Side-chain swaps in a minibinder against a DUF3768 protein

The target was a DUF3768 domain-containing protein from Hyphomicrobiales.

Target sequence: MLNDTNTATIRSLNDGFRRNLVFGGTVLLTQGVTCLEPDRLAELLEAVRTFDSFTPDNDPHGEHDFGAIDQNAVRYFWKIDYYDLSKKAYSPDPANSTVTQRVMTIMRADEY

Starting minibinder: MKLYEFKLEITAKNKKGEEVKGTYIFYATDDIDIIVITEFITRKLEDDNGYTDVKIKIFKKQLN

Here is the predicted structure of the unmutated complex.
């Protein structure tokens, strides 16, 4: 399987999940995120959903699986991890959604 | 302090009328305003993505 083809599939699955923010995996919010006032939490979640600031430096593999958002002088990360269906190990094939459980974690940078 | 794991099981129907499911998991103390999160999810699904019949089940588990 060609890496470019596999990468494009992974990127499409990640983008679909992130932009939907609900379907395609599990979303995990850390305490550093859930402590935000309601309007700030909604703003952060929308910023994750609409994130498009990928560059070769911050996304060298083209998977769209990580990003940083600065909001009100605080830095947050979002990150998509690929697990097998039991969530005990890395996915055997992240381009195959039937054998992959995606988990997107949204966190303060200092929680990482 | 008391830390909880909240789990939201979200179901909806897509444009084809098929039932779909998603999950949110988050960690918070007991003073979290769960309504903010559930309203965000519901509005995103119904207003922006055309889902219908959005239902959210909330489960809460103490961690410590």
């Amino acid at each position: 399987m060609l890496n470019d083809t596999n990468t494009a599939t992974i990127r499409s699955l990640n983008d679909g999940f992130r932009r939907n923010l609900v379907f395609g995996g599990t979303v995990l919010l850390t305490q550093g995120v859930t402590c935000l006032e309601p309007d700030r939490l909604a703003e952060l979640l929308e910023a994750v959903r609409t994130f498009d600031s990928f560059t070769p430096d911050n996304d060298p593999h083209g998977e769209h699986d990580f990003g940083a958002i600065d909001q009100n002088a605080v830095r947050y990360f979002w990150k998509i991890d690929y697990y097998d269906l039991s969530k005990k190990a890395y996915s055997p094939d992240p381009a195959n959604s039937t054998v992959t459980q995606r988990v997107m974690t949204i966190m303060r940078a200092d929680e990482y | 302090m008391k830390l909880y794991e909240f789990k939201l099981e979200i179901t909806a129907k897509n444009k084809k009328g098929e039932e779909v499911k998603g999950t949110y998991i988050f960690y918070a103390t007991d003073d979290i305003d769960i309504i903010v999160i559930t309203e965000f999810i519901t509005r995103k699904l119904e207003d922006d993505n055309g889902y219908t019949d959005v239902k959210i089940k909330i489960f809460k588990k103490q961690l410590n």

All structures and binding changes here come from a prediction model's assessment of each variant's interface, not from measurement.

1. K21→S/K44→V. Binder K21, on the second strand, only grazed target F23. Binder K44, on the helix, formed a salt bridge with target E46 while lying against the like-charged target R49. Predicted binding was essentially unchanged, so the start remained the best design so far. S21 still grazed F23, V44 rested against target N20 and R49, and binder Y51 lost its hydrogen bond to N20. Removing an attraction and a repulsion together may have evened out.

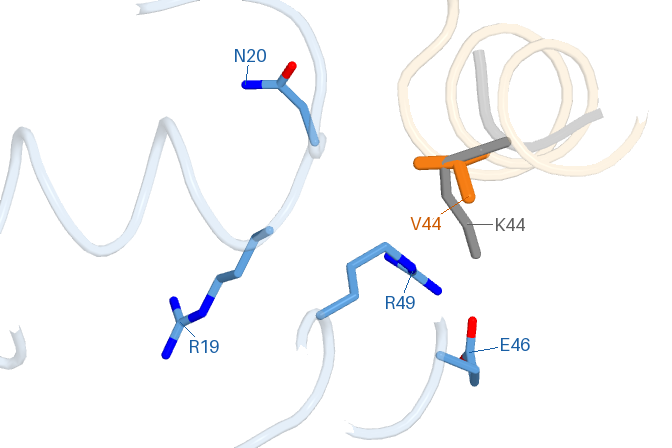
K44→V beside target R19, N20, E46 and R49, with the old side chain in gray, the new one in orange and target residues in blue. Each close-up shows one of several predicted models, with close polar atoms joined by dashes; the text goes by what most predictions agree on, which may be fewer bonds.

2. K21→R. This swap changed only the strand lysine at the edge of target F23. The predicted affinity held level, and the swap was not kept. Arginine made the same glancing contact, which suggests that the shape of a positive side chain mattered little here.

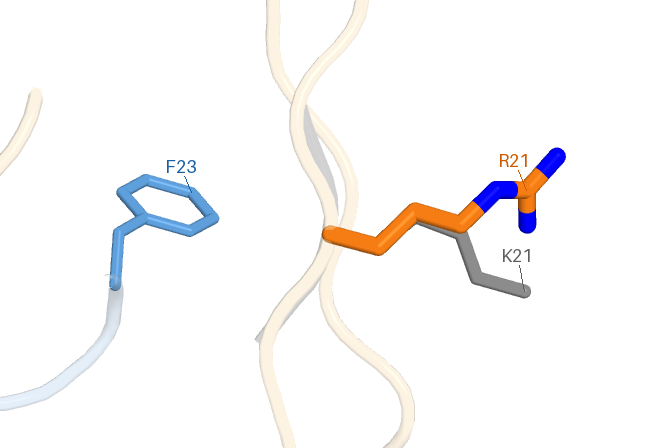
Binder swap K21→R next to target F23.

3. M1→Y. The binder's first residue sat in a loop and brushed target Q31. The variant was predicted to bind about as well as the start and was set aside. Tyrosine found no lasting contact with the target, so its ring probably had no surface to bury itself against.

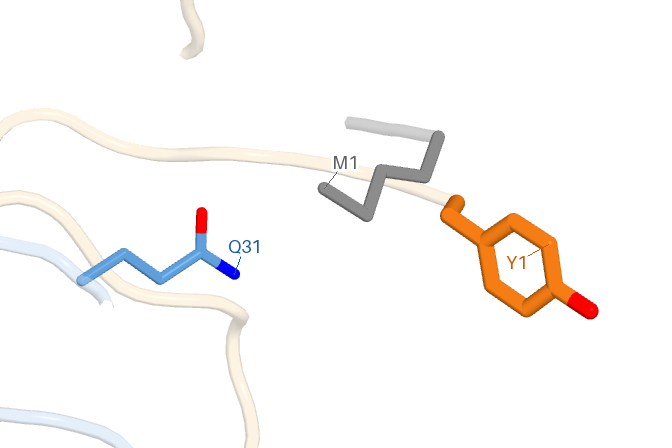
M1→Y on the binder, shown with target Q31.

4. A28→L. Binder A28, on the second strand, had only a faint contact with target T34. Predicted binding was far weaker, and alanine stayed. The complex could not be modelled with confidence, so leucine's contacts are unknown. One plausible reading is that this position had room for a methyl group but not for a bulky, branched side chain.

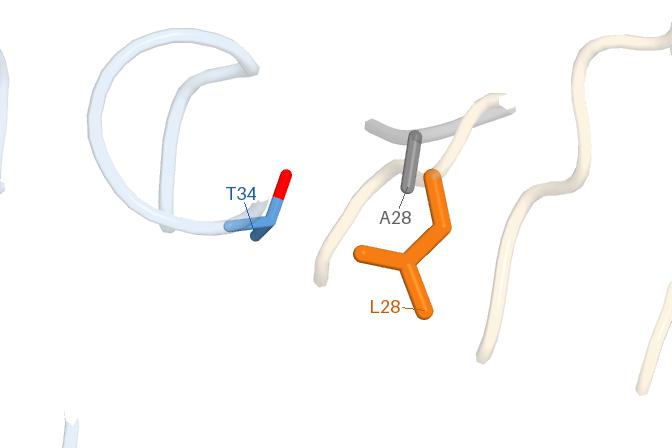
The A28→L swap near target T34.

5. G22→S. This glycine on the binder's second strand lay just within reach of target V22 and F23. The predicted affinity decreased sharply, and the swap was dropped. No reliable binding pose emerged, which leaves the cause uncertain. Glycine allows close approaches and backbone angles that other residues do not, and even serine may have interfered with either.

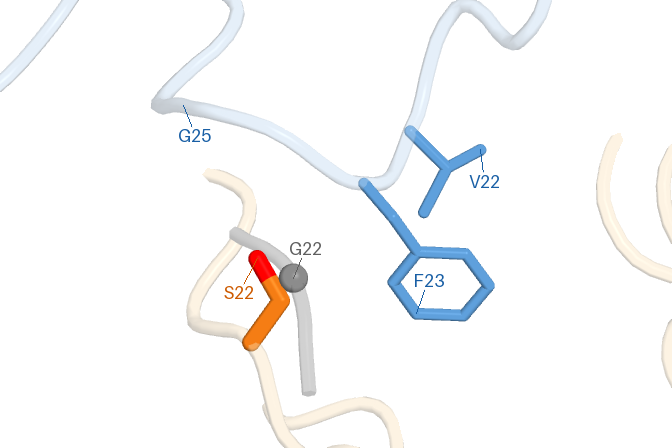
G22→S, with the variant laid onto the earlier design's pose, beside target V22, F23 and G25.

6. Y27→A. On the second strand, binder Y27 lay against target L28, and its backbone hydrogen-bonded to target L29 and T34. There was little change in predicted binding, and tyrosine was retained. A27 kept only the bond to T34, binder I25 picked up contact with L28, and binder Y51 lost its bond to target N20. The neighboring isoleucine may have covered for the missing ring.

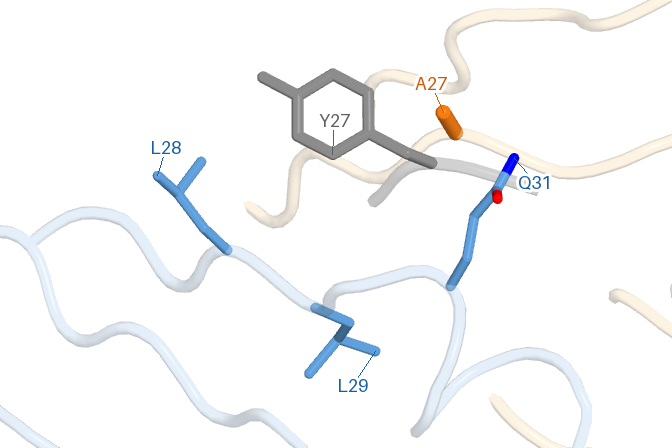
Y27→A with target L28, L29 and Q31.

7. T23→I. Binder T23 touched target T26 and paired its backbone with that of target V27. Predicted affinity stayed about where it was, so the start remained the best design so far. Isoleucine preserved both interactions, although the bond from binder Y51 to target N20 disappeared. Threonine and isoleucine both branch at the beta carbon and suit strands, which probably made them interchangeable here.

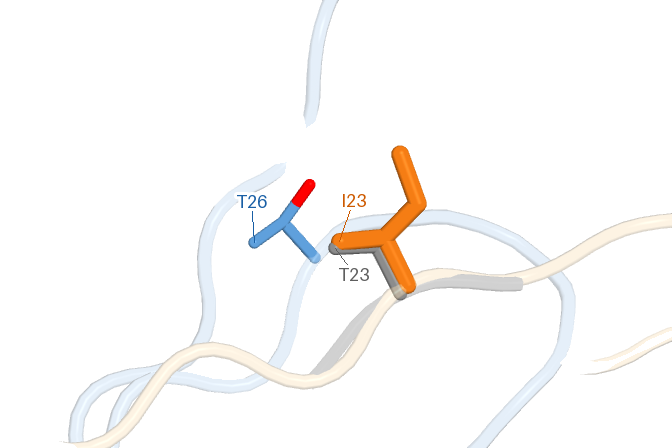
The binder's T23→I swap alongside target T26.

8. I37→V. From the binder's helix, I37 reached target L41. This variant had weaker predicted binding and was not carried forward. Valine made no consistent target contact, and the losses spread: binder I32 left target T34, binder V36 left target P38, and binder Y27 lost its backbone bond to target L29. Isoleucine's extra carbon seems to have helped seat this whole part of the binder.

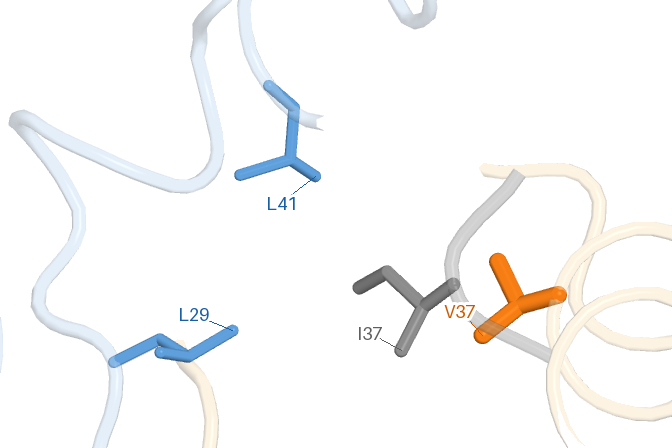
I37→V shown with target L29 and L41.

9. I25→M/K44→W. Binder I25 touched target T26 and made backbone hydrogen bonds with target V27 and L29, while binder K44 sat by target E46 and R49. The pair left predicted binding much the same, and neither swap was kept. M25 reproduced the isoleucine's contacts, and W44 spread over target N20, L21 and R49. However, binder F40 lost target L21, and binder Y27 lost its contact with target L28 and its bond to L29. Gains and losses may have offset each other.

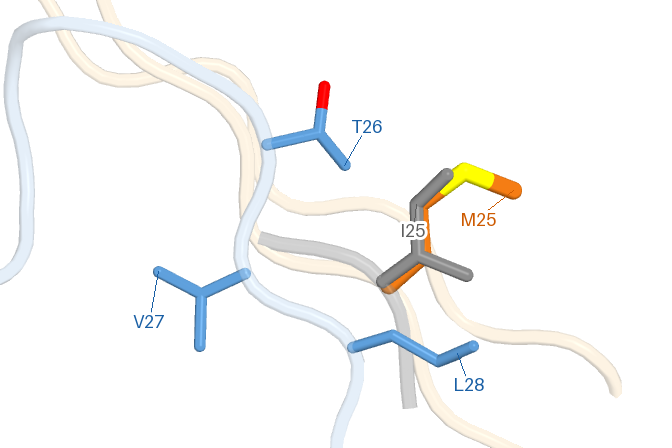
I25→M next to target T26, V27 and L28.

10. V20→I. Binder V20, on the second strand, leaned on target F23. Predicted affinity hardly moved, so the swap was left behind. Isoleucine met the same ring, while binder F40 lost contact with target A42 and binder Y51 lost its bond to target N20. More hydrophobic bulk apparently offered no net benefit at this position.

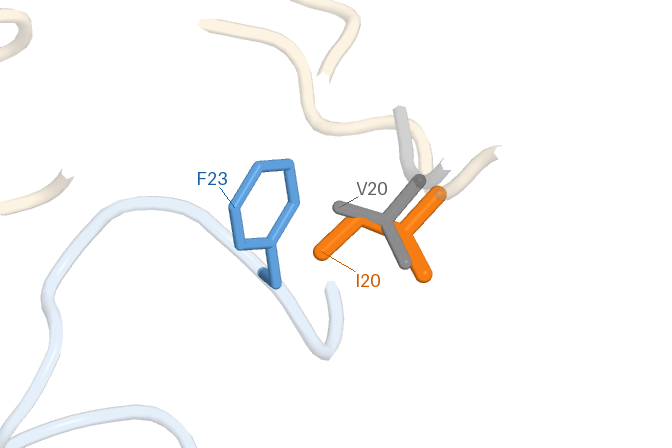
V20→I on the binder, beside target F23.

11. K21→S/T23→I. Of these second-strand residues, K21 skimmed target F23, and T23 touched target T26 while bonding to the backbone of target V27. Together the swaps made no real difference to predicted binding, and the start was still the best design so far. S21 and I23 made the same contacts as their predecessors, consistent with the tolerance both positions had already shown.

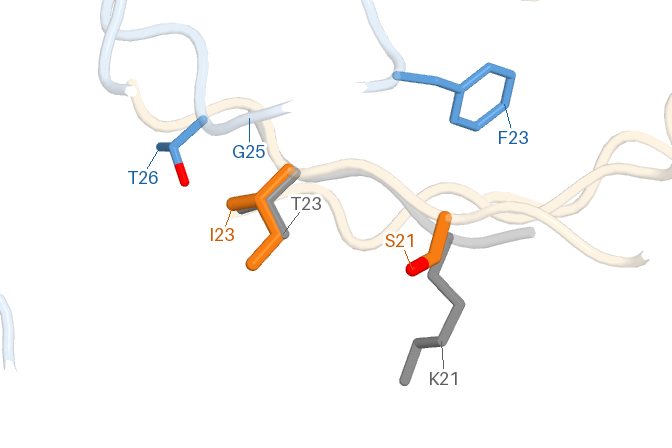
T23→I and K21→S with target F23, G25 and T26.

12. L3→S. Binder L3, on the first strand, rested against target Q31. The variant's predicted affinity was close to that of the start, and leucine stayed. Serine no longer held that contact. A leucine against a polar glutamine was probably a peripheral interaction that contributed little.

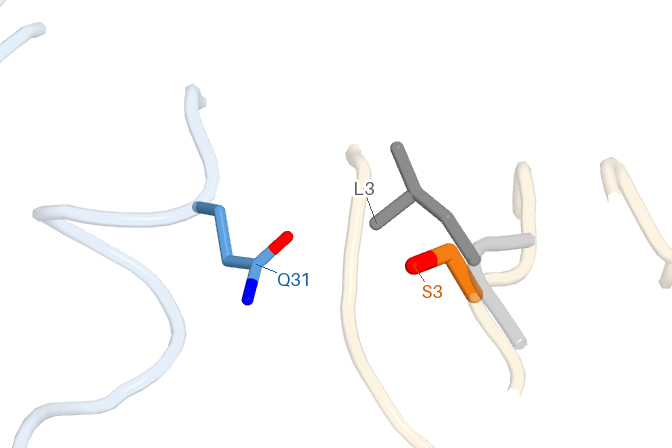
The L3→S swap near target Q31.

13. F26→V/N49→E. Binder F26, on the second strand, pressed against target L29 and T34, whereas binder N49, on the helix, had no regular partner on the target. Predicted binding became far stronger, making this the best design so far. V26 touched only T34, E49 formed a salt bridge with target R49, and binder I25 shifted from target T26 to L28. The smaller, strand-friendly valine may have let the strands settle together, and glutamate supplied a complementary charge. Neither swap was tried alone, so the credit cannot be divided.

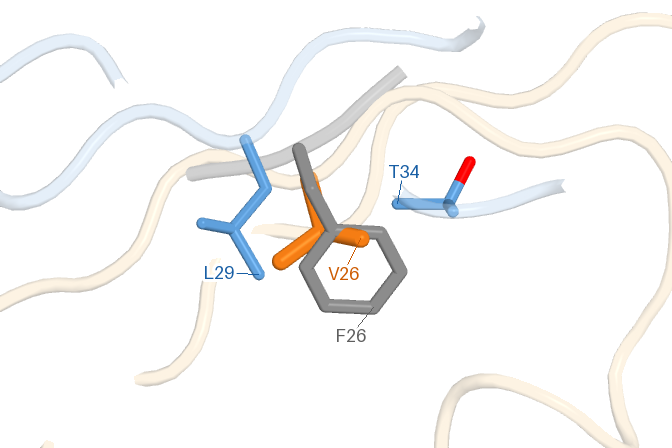
F26→V shown with target L29 and T34.

14. V20→E. In the design now carrying V26 and E49, binder V20 still lay against target F23. The predicted affinity increased, and E20 became part of the best design so far. Glutamate touched the same ring and gained no salt bridge, so the contacts do not explain the result. Possibly its methylene groups covered F23 while its charged tip suited a partly exposed site better than valine or isoleucine did.

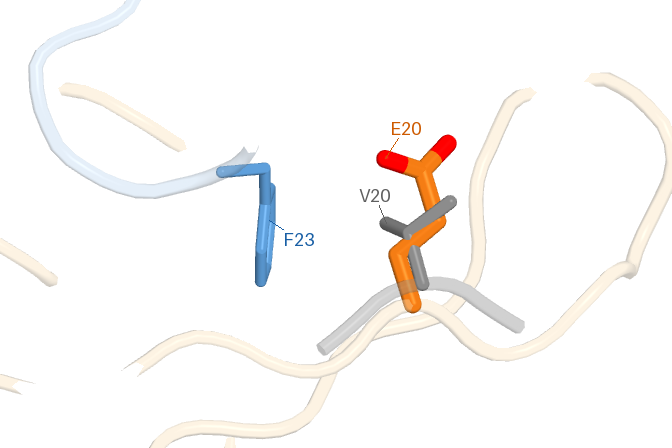
Binder swap V20→E beside target F23.

15. E20→I/K21→R. Binder E20 rested on target F23, and its neighbor K21 barely reached that ring. Predicted binding was weaker than for the best design so far, and both swaps were discarded. I20 and R21 kept those contacts, and binder V26 gained one with target L29. Since K21→R alone had been neutral in the starting design, losing the glutamate is the likelier cause, though the contacts do not show why.

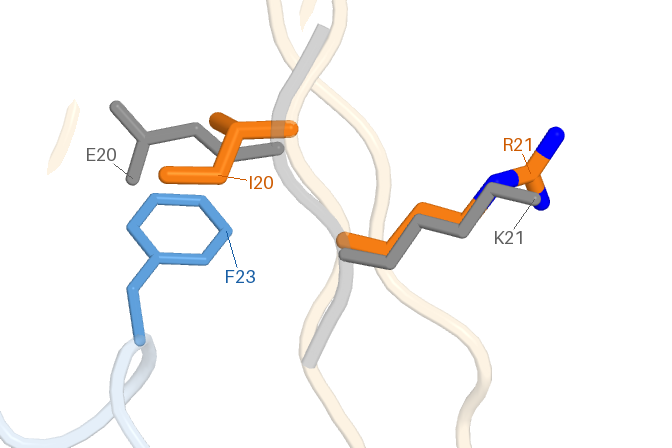
E20→I and K21→R near target F23.

16. F40→I. The ring of binder F40 extended from the helix to target L21, A42 and L45. No clear change in predicted affinity followed, and phenylalanine was kept. I40 touched target L41 and A42, binder V26 rested on target T34, and binder Y51 gained a hydrogen bond to target N20. This hydrophobic patch seems able to accept more than one side-chain shape.

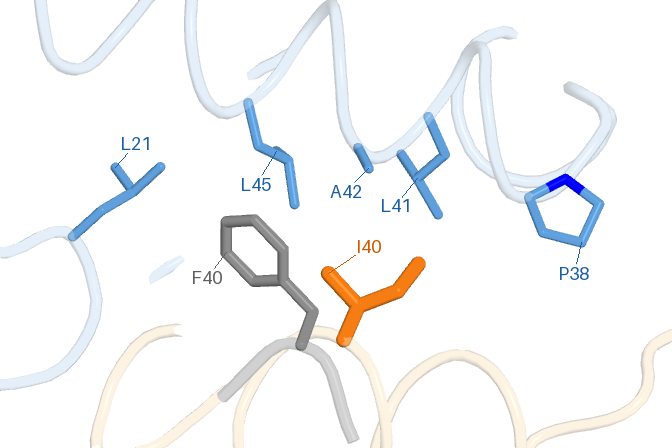
F40→I among target L21, P38, L41, A42 and L45.

17. I10→V. Binder I10, on the first strand, sat against target V22 and F23. With valine there, the predicted affinity decreased, so isoleucine stayed. V10 still touched both residues, leaving no lost partner to account for the drop. The shorter side chain may have filled the space less snugly or given less support to the binder's own core.

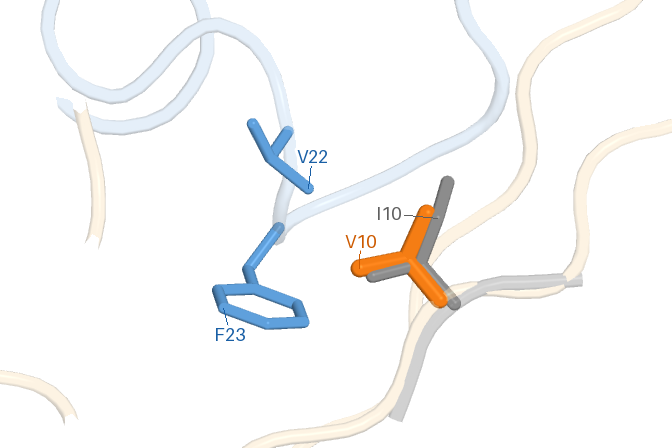
I10→V with target V22 and F23.

18. K44→V. In the best design so far, binder K44 still lay against the positively charged target R49 but no longer had its salt bridge to target E46. Predicted binding grew stronger, and the swap was carried forward. Valine kept the contact with R49 without the repulsion, and binder E49 gained contact with target N20, although binder D48 came near the like-charged E46. Replacing this lysine had brought no gain in the paired swaps of variants 1 and 9, perhaps because there was still a salt bridge to lose.

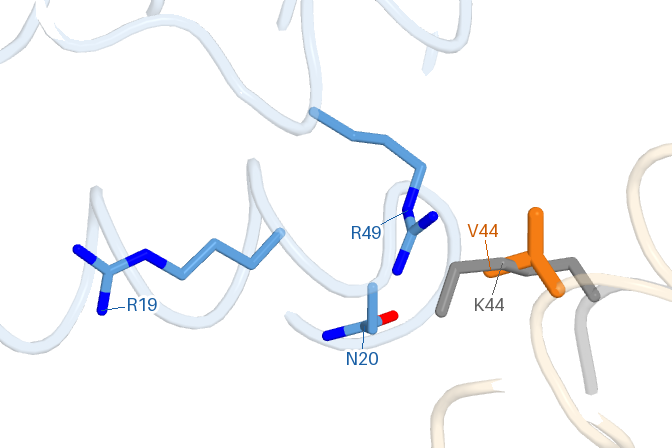
K44→V beside target R19, N20 and R49.

19. T11→Y. Binder T11, on the first strand, made only passing contact with target F23. Predicted binding was about the same, and the swap was not adopted. Tyrosine engaged F23 no more than threonine had. Side chains alternate faces along a strand, so with binder I10 and A12 facing that ring, position 11 probably pointed away.

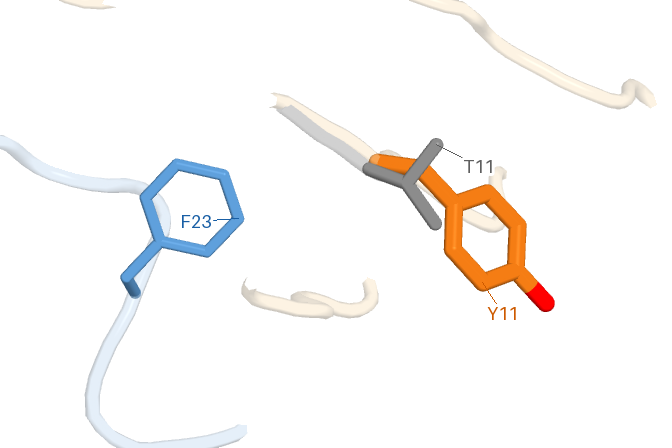
The T11→Y swap next to target F23.

The best design overall was variant 18, which carried V20→E/F26→V/K44→V/N49→E. Its predicted binding was far stronger than the start's, and its interface was modelled with confidence.

Final sequence: MKLYEFKLEITAKNKKGEEEKGTYIVYATDDIDIIVITEFITRVLEDDEGYTDVKIKIFKKQLN

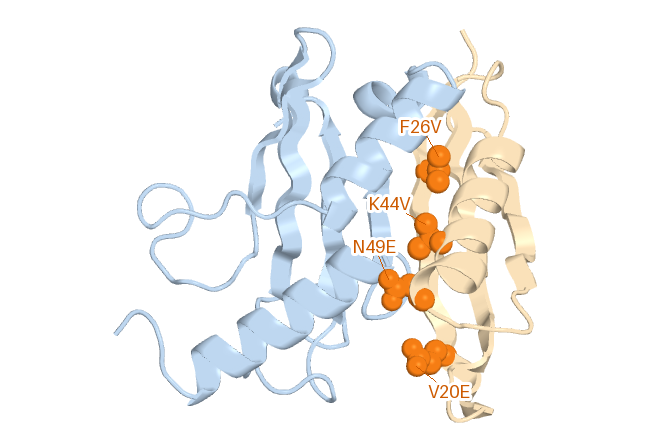
The whole final complex, with the target in pale blue, the binder in pale orange and the side chains that differ from the start as orange spheres.

For this target, the predictions favored a binder that paired its second strand with a target strand, using the backbone at positions 23, 25 and 27 to bond with target V27 and L29. Those positions tolerated the side chains tried. Around that pairing, the favored design was mostly hydrophobic. Binder I10, A12, Y24, I41, L45 and Y51 surrounded the target loop at L21, V22 and F23, while binder V36, I37 and F40 met the target helix from P38 to L45. Isoleucine was preferred over valine at binder positions 10 and 37, whereas position 40 accepted phenylalanine or isoleucine.

Near target R49, the predictions favored an uncharged valine at binder position 44 and a glutamate at 49, the latter tested only together with valine at 26. Glutamate was also preferred at binder position 20, beside target F23. Swaps at binder positions 1, 3, 11 and 21 offered no predicted gain. The things to avoid on the binder were shortening I10 or I37, leaving an unpaired positive charge next to target R49, and above all enlarging G22 or A28, where serine and leucine, respectively, caused the largest losses in predicted binding.